Student: The target is an isochorismatase, or possibly one domain of it, with this sequence: MALTLDQLRADVADILGEDPEEIPVDENLVDYGLDSVRLMSLAAAWRRDHGIEVAFADLAEKPALEAWAPLLGVTG

The binder is an antibody Fv that starts as: VH: QVQLVQSGAEVKKPGSSVKVSCKASGYTFTDYAIHWVRQAPGQGLEWIGVIHTESGETAYNQKFKGRATITADKSTSTAYMELSSLRSEDTAVYYCARSPFTPKSLEGGMDVWGQGTLVTVSS VL: QIQLTQSPSSLSASVGDRVTITCSASSSKGYLYWYQQKPGKAPKAWIYKATNLFSGVPSRFSGSGSGTDYTLTISSLQPEDFATYYCQQSSLFDNTFGGGTKVEIK

Folding the sequences together gives this model.
């Protein structure tokens, strides 16, 4: 099941305890409360629910939705 | 009552290893990460590493990579930290502490700490 | 790698004084936390996300700052506030603590 941009934003909003409209596309998510353990949770959920295999280091290098979208195979 | 209870004090010789346990109770173990933090006598707090208790993923302070191993046992709600090749400067109180990674715990940070385990490394 | 510099390293003040301690981060990335530690005891979570008090923390405590520069303020120092205060900033790669500020009652 492919991950959409809306689902990506919603997953991030959920783990951070924010509304999806508060999650920027092009800003560093660490400034919004992302930390290593929350990123581990997201990666685990994407692996489990979508079969996505992505390295933690690649997500951590540029922690922004626009950088993650191509890595995660996001459509929409 | 949320609590983290650690194993008792240890006296070790240089070159040996120590394994400290941290048993969690009063909450869902897999909703929180477990950090390990140490404090040498008269010194500040030093982060060692963390385990994501649901997935088993770990991250370490670069200083301890190769010597520290953090594990968790979901069935007993217990985390462990093993430090190898001990030296006298590893003498410290070792703390475990939890931090949230679910939306229901939005405060963040290391909100509950264990009582600490004194590890003394001497000849 | 985050570097946190706390200032001063120690201070001595009288009951009733306003006390300010600072934490300067080498990076603006991540949330800042404060912890209180009394001698012989584990640290306690004190302030989260720079400005918010954990439950049970007296209202005389406040936190401020953003980016790289943060302060913890005690508006009227009480005898039970004798402790060491640590700032801590989490990032994707480590969870650095500041060196601590020891607050002593004169």
């Amino acid at each position: 099941m492919a991950l959409t941009l809306d689902q990506l934003r919603a997953d991030v909003a959920d783990i951070l305890g924010e509304d999806p409209e508060e999650i920027p596309v092009d800003e560093n998510l660490v400034d919004y409360g992302l930390d290593s353990v929350r990123l581990m949770s997201l990666a685990a959920a994407w692996r489990r629910d979508h079969g996505i295999e992505v390295a933690f280091a690649d997500l951590a290098e540029k922690p922004a939705l626009e950088a993650w979208a191509p890595l995660l195979g996001v459509t929409g | 009552q949320v609590q983290l209870v650690q194993s008792g004090a240890e006296v070790k010789k240089p070159g040996s290893s120590v394994k400290v346990s941290c048993k969690a109770s009063g909450y869902t173990f897999t909703d929180y990460a477990i950090h390990w933090v140490r404090q040498a006598p008269g010194q500040g707090l030093e982060w060692i590493g963390v385990i994501h208790t649901e997935s088993g993923e770990t991250a370490y302070n670069q200083k301890f990579k190769g010597r520290a191993t953090i594990t968790a046992d979901k069935s007993t709600s217990t985390a462990y930290m093993e430090l190898s090749s001990l030296r006298s400067e590893d003498t410290a109180v070792y703390y475990c502490a939890r931090s949230p990674f679910t939306p229901k715990s939005l405060e963040g940070g290391m909100d509950v700490w264990g009582q600490g385990t004194l590890v003394t490394v001497s000849s | 790698q985050i570097q946190l510099t706390q200032s001063p390293s120690s201070l001595s003040a009288s009951v009733g004084d306003r006390v300010t301690i600072t934490c300067s981060a080498s990076s603006s990335k991540g949330y800042l936390y404060w912890y209180q530690q009394k001698p012989g005891k584990a640290p306690k979570a004190w302030i989260y996300k720079a400005t918010n008090l954990f439950s049970g923390v007296p209202s005389r405590f406040s936190g401020s700052g953003s980016g790289t520069d943060y302060t913890l303020t005690i508006s009227s120092l009480q005898p039970e506030d004798f402790a060491t205060y640590y700032c801590q900033q989490s990032s994707l790669f480590d969870n650095t603590f500041g060196g601590g500020t020891k607050v002593e009652i004169k």

Where does it sit?

Tutor: On a mostly helical patch and its adjoining loops. All the complexes here are models, and the binding outcomes are predicted from them, not measured. Numbering is sequential along each chain. Binder residues are marked VH or VL, and unmarked residues are the target's.

Student: VH Ala33 touches Val37, and VH Phe101 touches Val37 and Arg38. What happens with valine in place of VH Ala33 and glutamine in place of VH Phe101?

Tutor: Predicted affinity is higher, so this mutant becomes the baseline. Valine keeps the Val37 contact, the glutamine's backbone hydrogen-bonds to Ser41, and VH Glu57 and VH Ala59 now reach Phe56. These gains may outweigh the lost ring contacts, but neither substitution earns the credit alone.

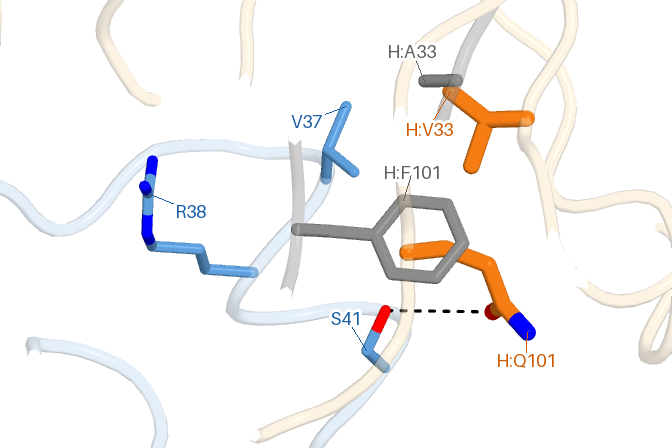
Glutamine at VH 101 and valine at VH 33 with Val37, Arg38 and Ser41, showing old side chains in gray, new ones in orange and target residues in blue. Each close-up shows one of several predicted models, with close polar atoms joined by dashes; the description keeps to bonds found in a majority of the models.

Student: VH Ser55 grazes Arg47, while VL Leu92 nestles among Val30, Leu34, Asp35, Leu39, Ala60 and Pro63. What about tryptophan in place of VH Ser55 and methionine in place of VL Leu92?

Tutor: That gives lower predicted affinity. Tryptophan meets Ala44 and Arg47, and methionine adds Ser36 and Phe56 but loses Pro63. A salt bridge from VH Glu54 to Arg48 also disappears, so the new contacts may not repay what they displace.

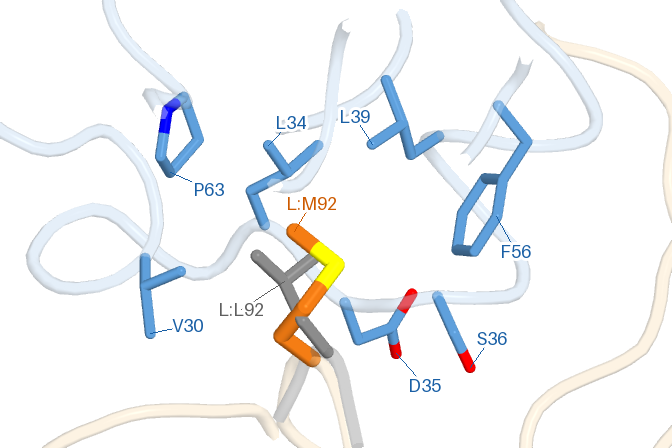
Methionine at VL 92 with Val30, Leu34, Ser36, Leu39, Phe56 and Pro63.

Student: VL Ser91 shares a backbone hydrogen bond with Ser36. Suppose we put arginine in place of VL Ser91 and glycine in place of VH Ser55, beside Arg47?

Tutor: Predicted affinity is much lower. Arginine keeps the bond and touches Val30, but glycine makes no steady contact, and VH Glu57 loses its hydrogen bond to the Phe56 backbone. Glycine may loosen its loop, or arginine may suit its nonpolar neighbor poorly.

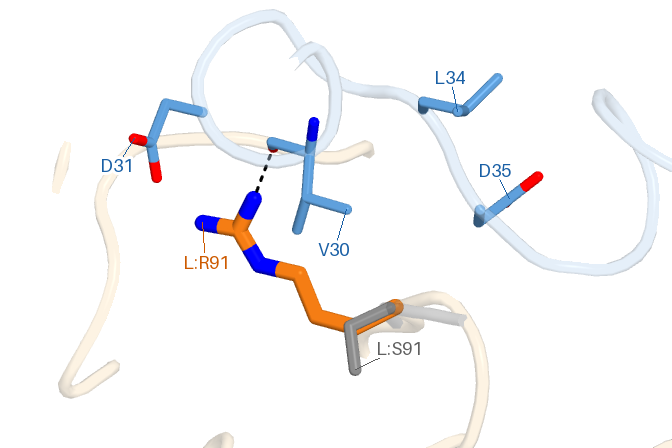
Arginine at VL 91 with Val30, Asp31, Leu34 and Asp35.

Student: What about lysine in place of VH Leu106, which brushes Gly17 and Arg38, and histidine in place of VL Leu92 in its largely nonpolar pocket?

Tutor: The pair lowers predicted affinity. Lysine finds no steady partner, and histidine retains only Val30. A flat, polar ring probably fills that pocket less well than leucine.

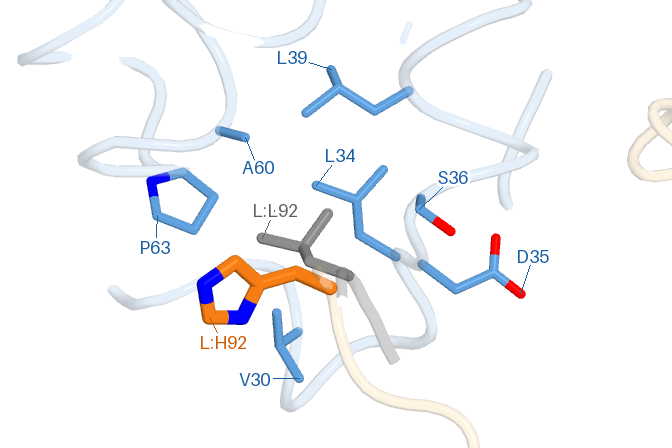
Histidine at VL 92 with Val30, Leu34, Leu39, Ala60 and Pro63.

Student: And aspartate in place of VH Ser55, near Arg47, with isoleucine in place of VH Thr58, which skims Met40 and Phe56?

Tutor: Predicted affinity is lower. Aspartate forms a salt bridge with Arg47, while isoleucine stays peripheral. VH Glu57 loses its hydrogen bond to Phe56, which may offset the new charge pair.

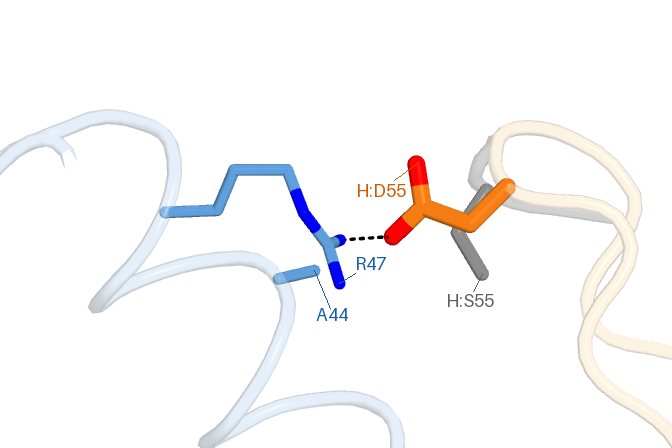
Aspartate at VH 55 with Ala44 and Arg47.

Student: VH Ser99 grazes Val37, and the VH Gln101 backbone bonds to Ser41. How do aspartate in place of VH Ser99 and phenylalanine in place of VH Gln101 fare?

Tutor: Predicted affinity is higher, and both join the baseline. Aspartate rests against Val37, and the returning ring lies against Ile15, Val37 and Arg38. VH Leu106 also gains contact with Ile15 and a backbone hydrogen bond to Arg38. Better burial of nonpolar surface plausibly helps, though the two effects aren't separated.

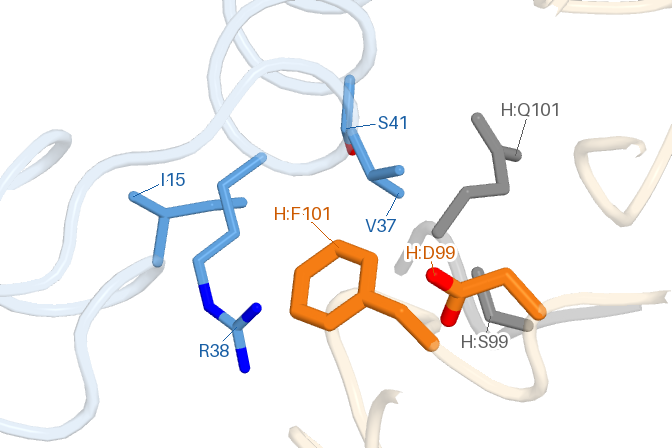
Phenylalanine at VH 101 and aspartate at VH 99 with Ile15, Val37, Arg38 and Ser41.

Student: VH His52 touches Met40. VL Tyr31 touches Gly33 and Arg38 and hydrogen-bonds to the Leu16 backbone. What of methionine in place of VH His52 and arginine in place of VL Tyr31?

Tutor: This mutant has far lower predicted affinity. Methionine contacts Met40 and Ser41. Arginine bonds to the Gly33 backbone and reaches Asp35, but brings positive charge close to Arg38. Repulsion may contribute, as may the loss of Phe56 contacts from VH Glu57 and VH Ala59.

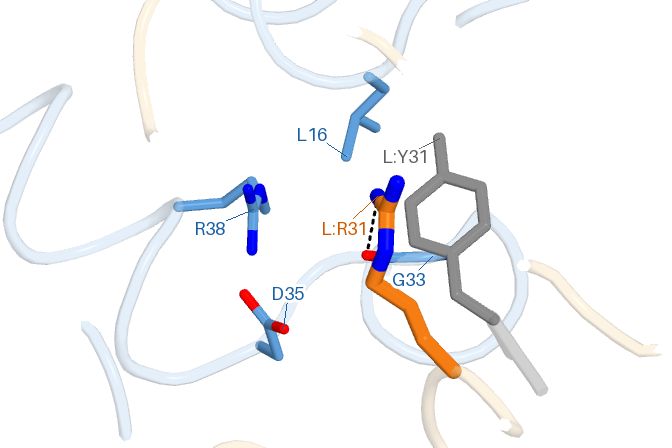
Arginine at VL 31 with Leu16, Gly33, Asp35 and Arg38.

Student: What about valine in place of VL Lys29, which lies against the target's Asp31, and serine in place of the pocket residue VL Leu92?

Tutor: Affinity is predicted to be much lower. Neither new residue holds a steady contact, and VH Glu57 and VH Ala59 let go of Phe56. Serine is probably too small and polar for the pocket.

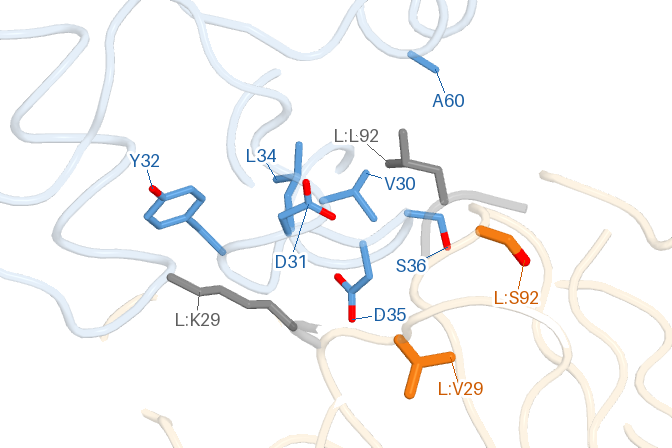
Serine at VL 92 and valine at VL 29 with the target's Val30, Asp31, Leu34 and Ala60.

Student: VH Leu106 now engages Ile15 and Arg38. What if we put arginine in its place, and tyrosine in place of VL Lys29, beside the target's Asp31?

Tutor: Predicted affinity ends up far lower. Arginine only brushes Gly17, tyrosine shifts to Val30, and VH Glu57 loses its hold on Arg47 and Phe56. Giving up leucine's nonpolar contact with Ile15 may be part of the cost.

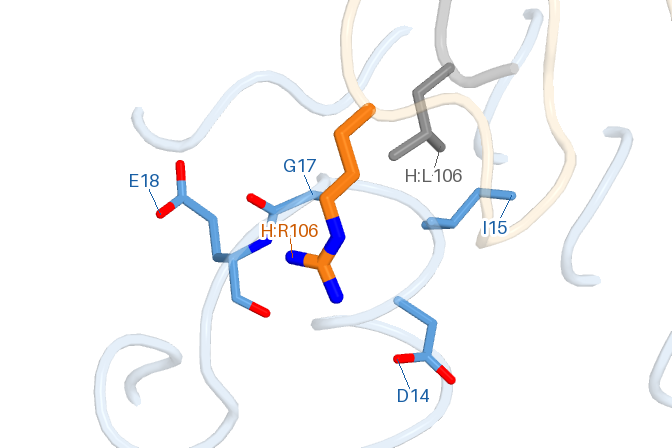
Arginine at VH 106 with Asp14, Ile15, Gly17 and Glu18.

Student: VH Pro103 also leans on Ile15. How about isoleucine in place of VH Pro103 and serine in place of VH Leu106?

Tutor: The prediction is lower affinity. Isoleucine scarcely reaches Ile15, and serine has no lasting contact. The loop probably covers Ile15 less well, and may miss proline's rigidity.

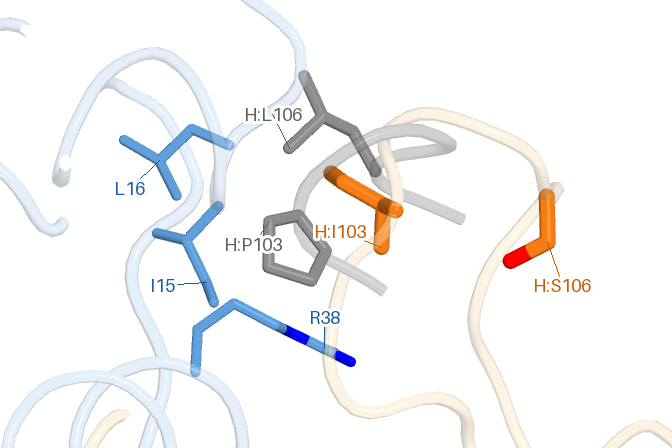
Isoleucine at VH 103 and serine at VH 106 with Ile15, Leu16 and Arg38, the old binder overlaid on the new pose.

Student: What about aspartate in place of VL Ser91, the backbone partner of Ser36, and asparagine in place of VL Leu92 in the pocket?

Tutor: Predicted affinity is much lower, and the binder's placement is too uncertain to describe contacts. Chemistry alone suggests that an acid near Asp35 and an amide in a nonpolar pocket are both unfavorable.

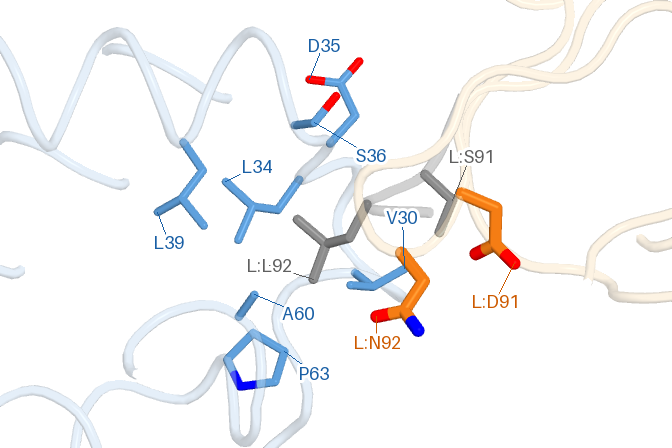
Asparagine at VL 92 and aspartate at VL 91 with Val30, Leu34, Asp35, Ser36 and Leu39.

Student: And serine in place of both VH Leu106 and VL Tyr31, which each engage Arg38?

Tutor: Together they give far lower predicted affinity. Neither serine keeps a steady contact. The earlier mutant with serine at VH 106 suffers less, hinting that contact from VL 31 matters, though the comparison doesn't isolate it.

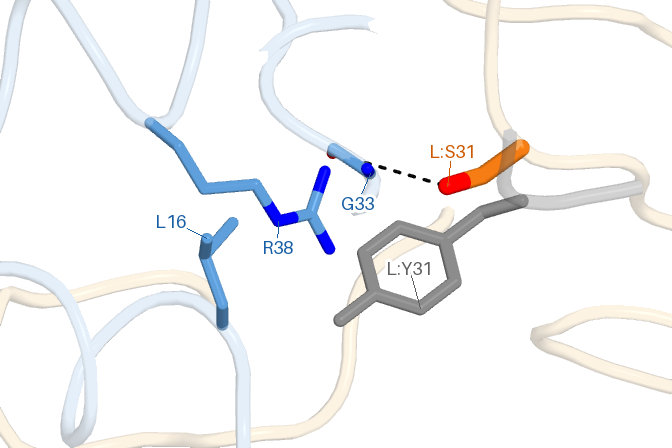
Serine at VL 31 with Leu16, Gly33 and Arg38.

Student: What follows from arginine in place of VH His52, against Met40, and valine in place of VL Tyr33, which just reaches Arg38?

Tutor: Much lower predicted affinity. Arginine keeps Met40 but sits near Arg48, where like charges probably repel. Valine makes no steady contact, and VH Leu106 loses its backbone bond to Arg38.

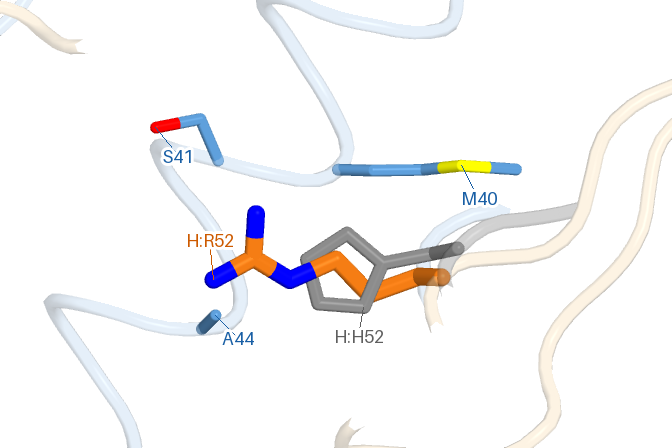
Arginine at VH 52 with Met40, Ser41 and Ala44.

Student: VL Ser90 hydrogen-bonds to Asp35, and VH Phe101 covers Ile15, Val37 and Arg38. What about asparagine in place of VL Ser90 and aspartate in place of VH Phe101?

Tutor: Predicted affinity is far lower. Asparagine preserves the Asp35 bond, but aspartate only skims the ring's former partners, and VH Leu106 loses Ile15. Uncovering that nonpolar patch seems the likelier cause.

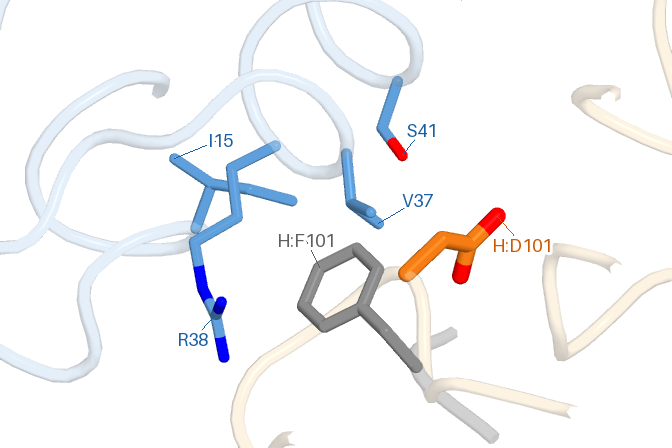
Aspartate at VH 101 with Ile15, Val37, Arg38 and Ser41.

Student: VH Pro100 has no steady contact, while VL Tyr31 meets Leu16, Gly33 and Arg38. What about methionine in place of VH Pro100 and aspartate in place of VL Tyr31?

Tutor: Predicted affinity is higher, and both carry into the baseline. Aspartate trades tyrosine's contacts for a salt bridge with Arg38. Charge pairing is a plausible reason, consistent with the poorer arginine and serine mutants there. Methionine has no steady contact either, but could affect loop shape.

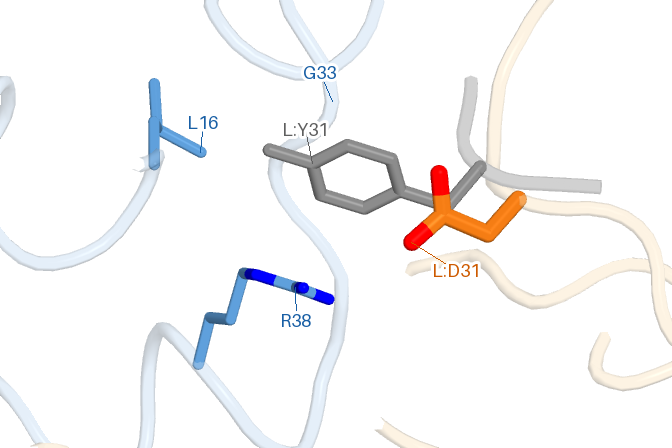
Aspartate at VL 31 with Leu16, Gly33 and Arg38.

Student: Suppose we put phenylalanine in place of VH His52, on Met40, and tyrosine in place of VL Phe93, on Phe56 and Ala60?

Tutor: That makes predicted affinity much lower. Both keep those partners, and phenylalanine adds Ala44, so the contacts don't explain the drop.

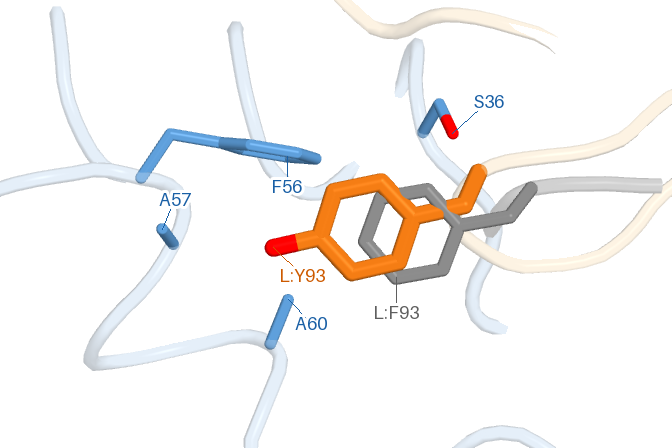
Tyrosine at VL 93 with Ser36, Phe56, Ala57 and Ala60.

Student: How about threonine in place of VH Ser55, near Arg47, and aspartate in place of VL Ser90, which bonds to Asp35?

Tutor: Predicted affinity is lower. Threonine touches Ala44, while aspartate swaps the Asp35 hydrogen bond for likely repulsion. VH Glu57 also loses its salt bridge with Arg47.

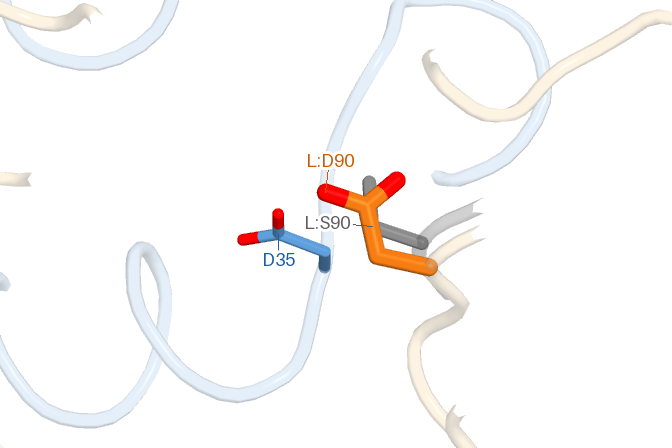
Aspartate at VL 90 with Asp35.

Student: Which design ranks best overall?

Tutor: The one with valine at VH 33, aspartate at VH 99, methionine at VH 100 and aspartate at VL 31, with phenylalanine back at VH 101. Its modeled interface is confident, and its predicted affinity is far higher than the starting design's. Its sequence is: VH: QVQLVQSGAEVKKPGSSVKVSCKASGYTFTDYVIHWVRQAPGQGLEWIGVIHTESGETAYNQKFKGRATITADKSTSTAYMELSSLRSEDTAVYYCARDMFTPKSLEGGMDVWGQGTLVTVSS VL: QIQLTQSPSSLSASVGDRVTITCSASSSKGDLYWYQQKPGKAPKAWIYKATNLFSGVPSRFSGSGSGTDYTLTISSLQPEDFATYYCQQSSLFDNTFGGGTKVEIK

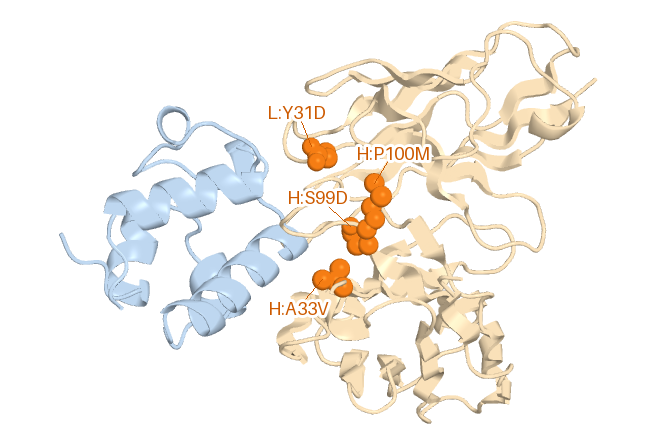
The whole final complex, with the target in pale blue, the binder in pale orange and side chains that differ from the start as orange spheres.

Student: So what does this target want from a binder?

Tutor: The substitutions come in pairs, so preferences at single positions are inferences. The predictions favor nonpolar anchors: leucine at VL 92 in the pocket around Val30, Leu34 and Leu39, and VH Phe101, VH Pro103 and VH Leu106 over Ile15, with that phenylalanine and VH Val33 covering Val37.

Around these, they favor matched polar partners: aspartate at VL 31 for Arg38, a neutral hydrogen-bond donor at VL 90 for Asp35, the VL Ser91 backbone for Ser36, and VH Glu57 for Arg47 and the Phe56 backbone. They also favor keeping VH His52, VH Ser55, VL Lys29 and VL Phe93.

They disfavor polar or charged replacements for the two leucines, positive charge near Arg38 or Arg48, and negative charge beside Asp35. Extra contacts alone don't ensure higher predicted affinity.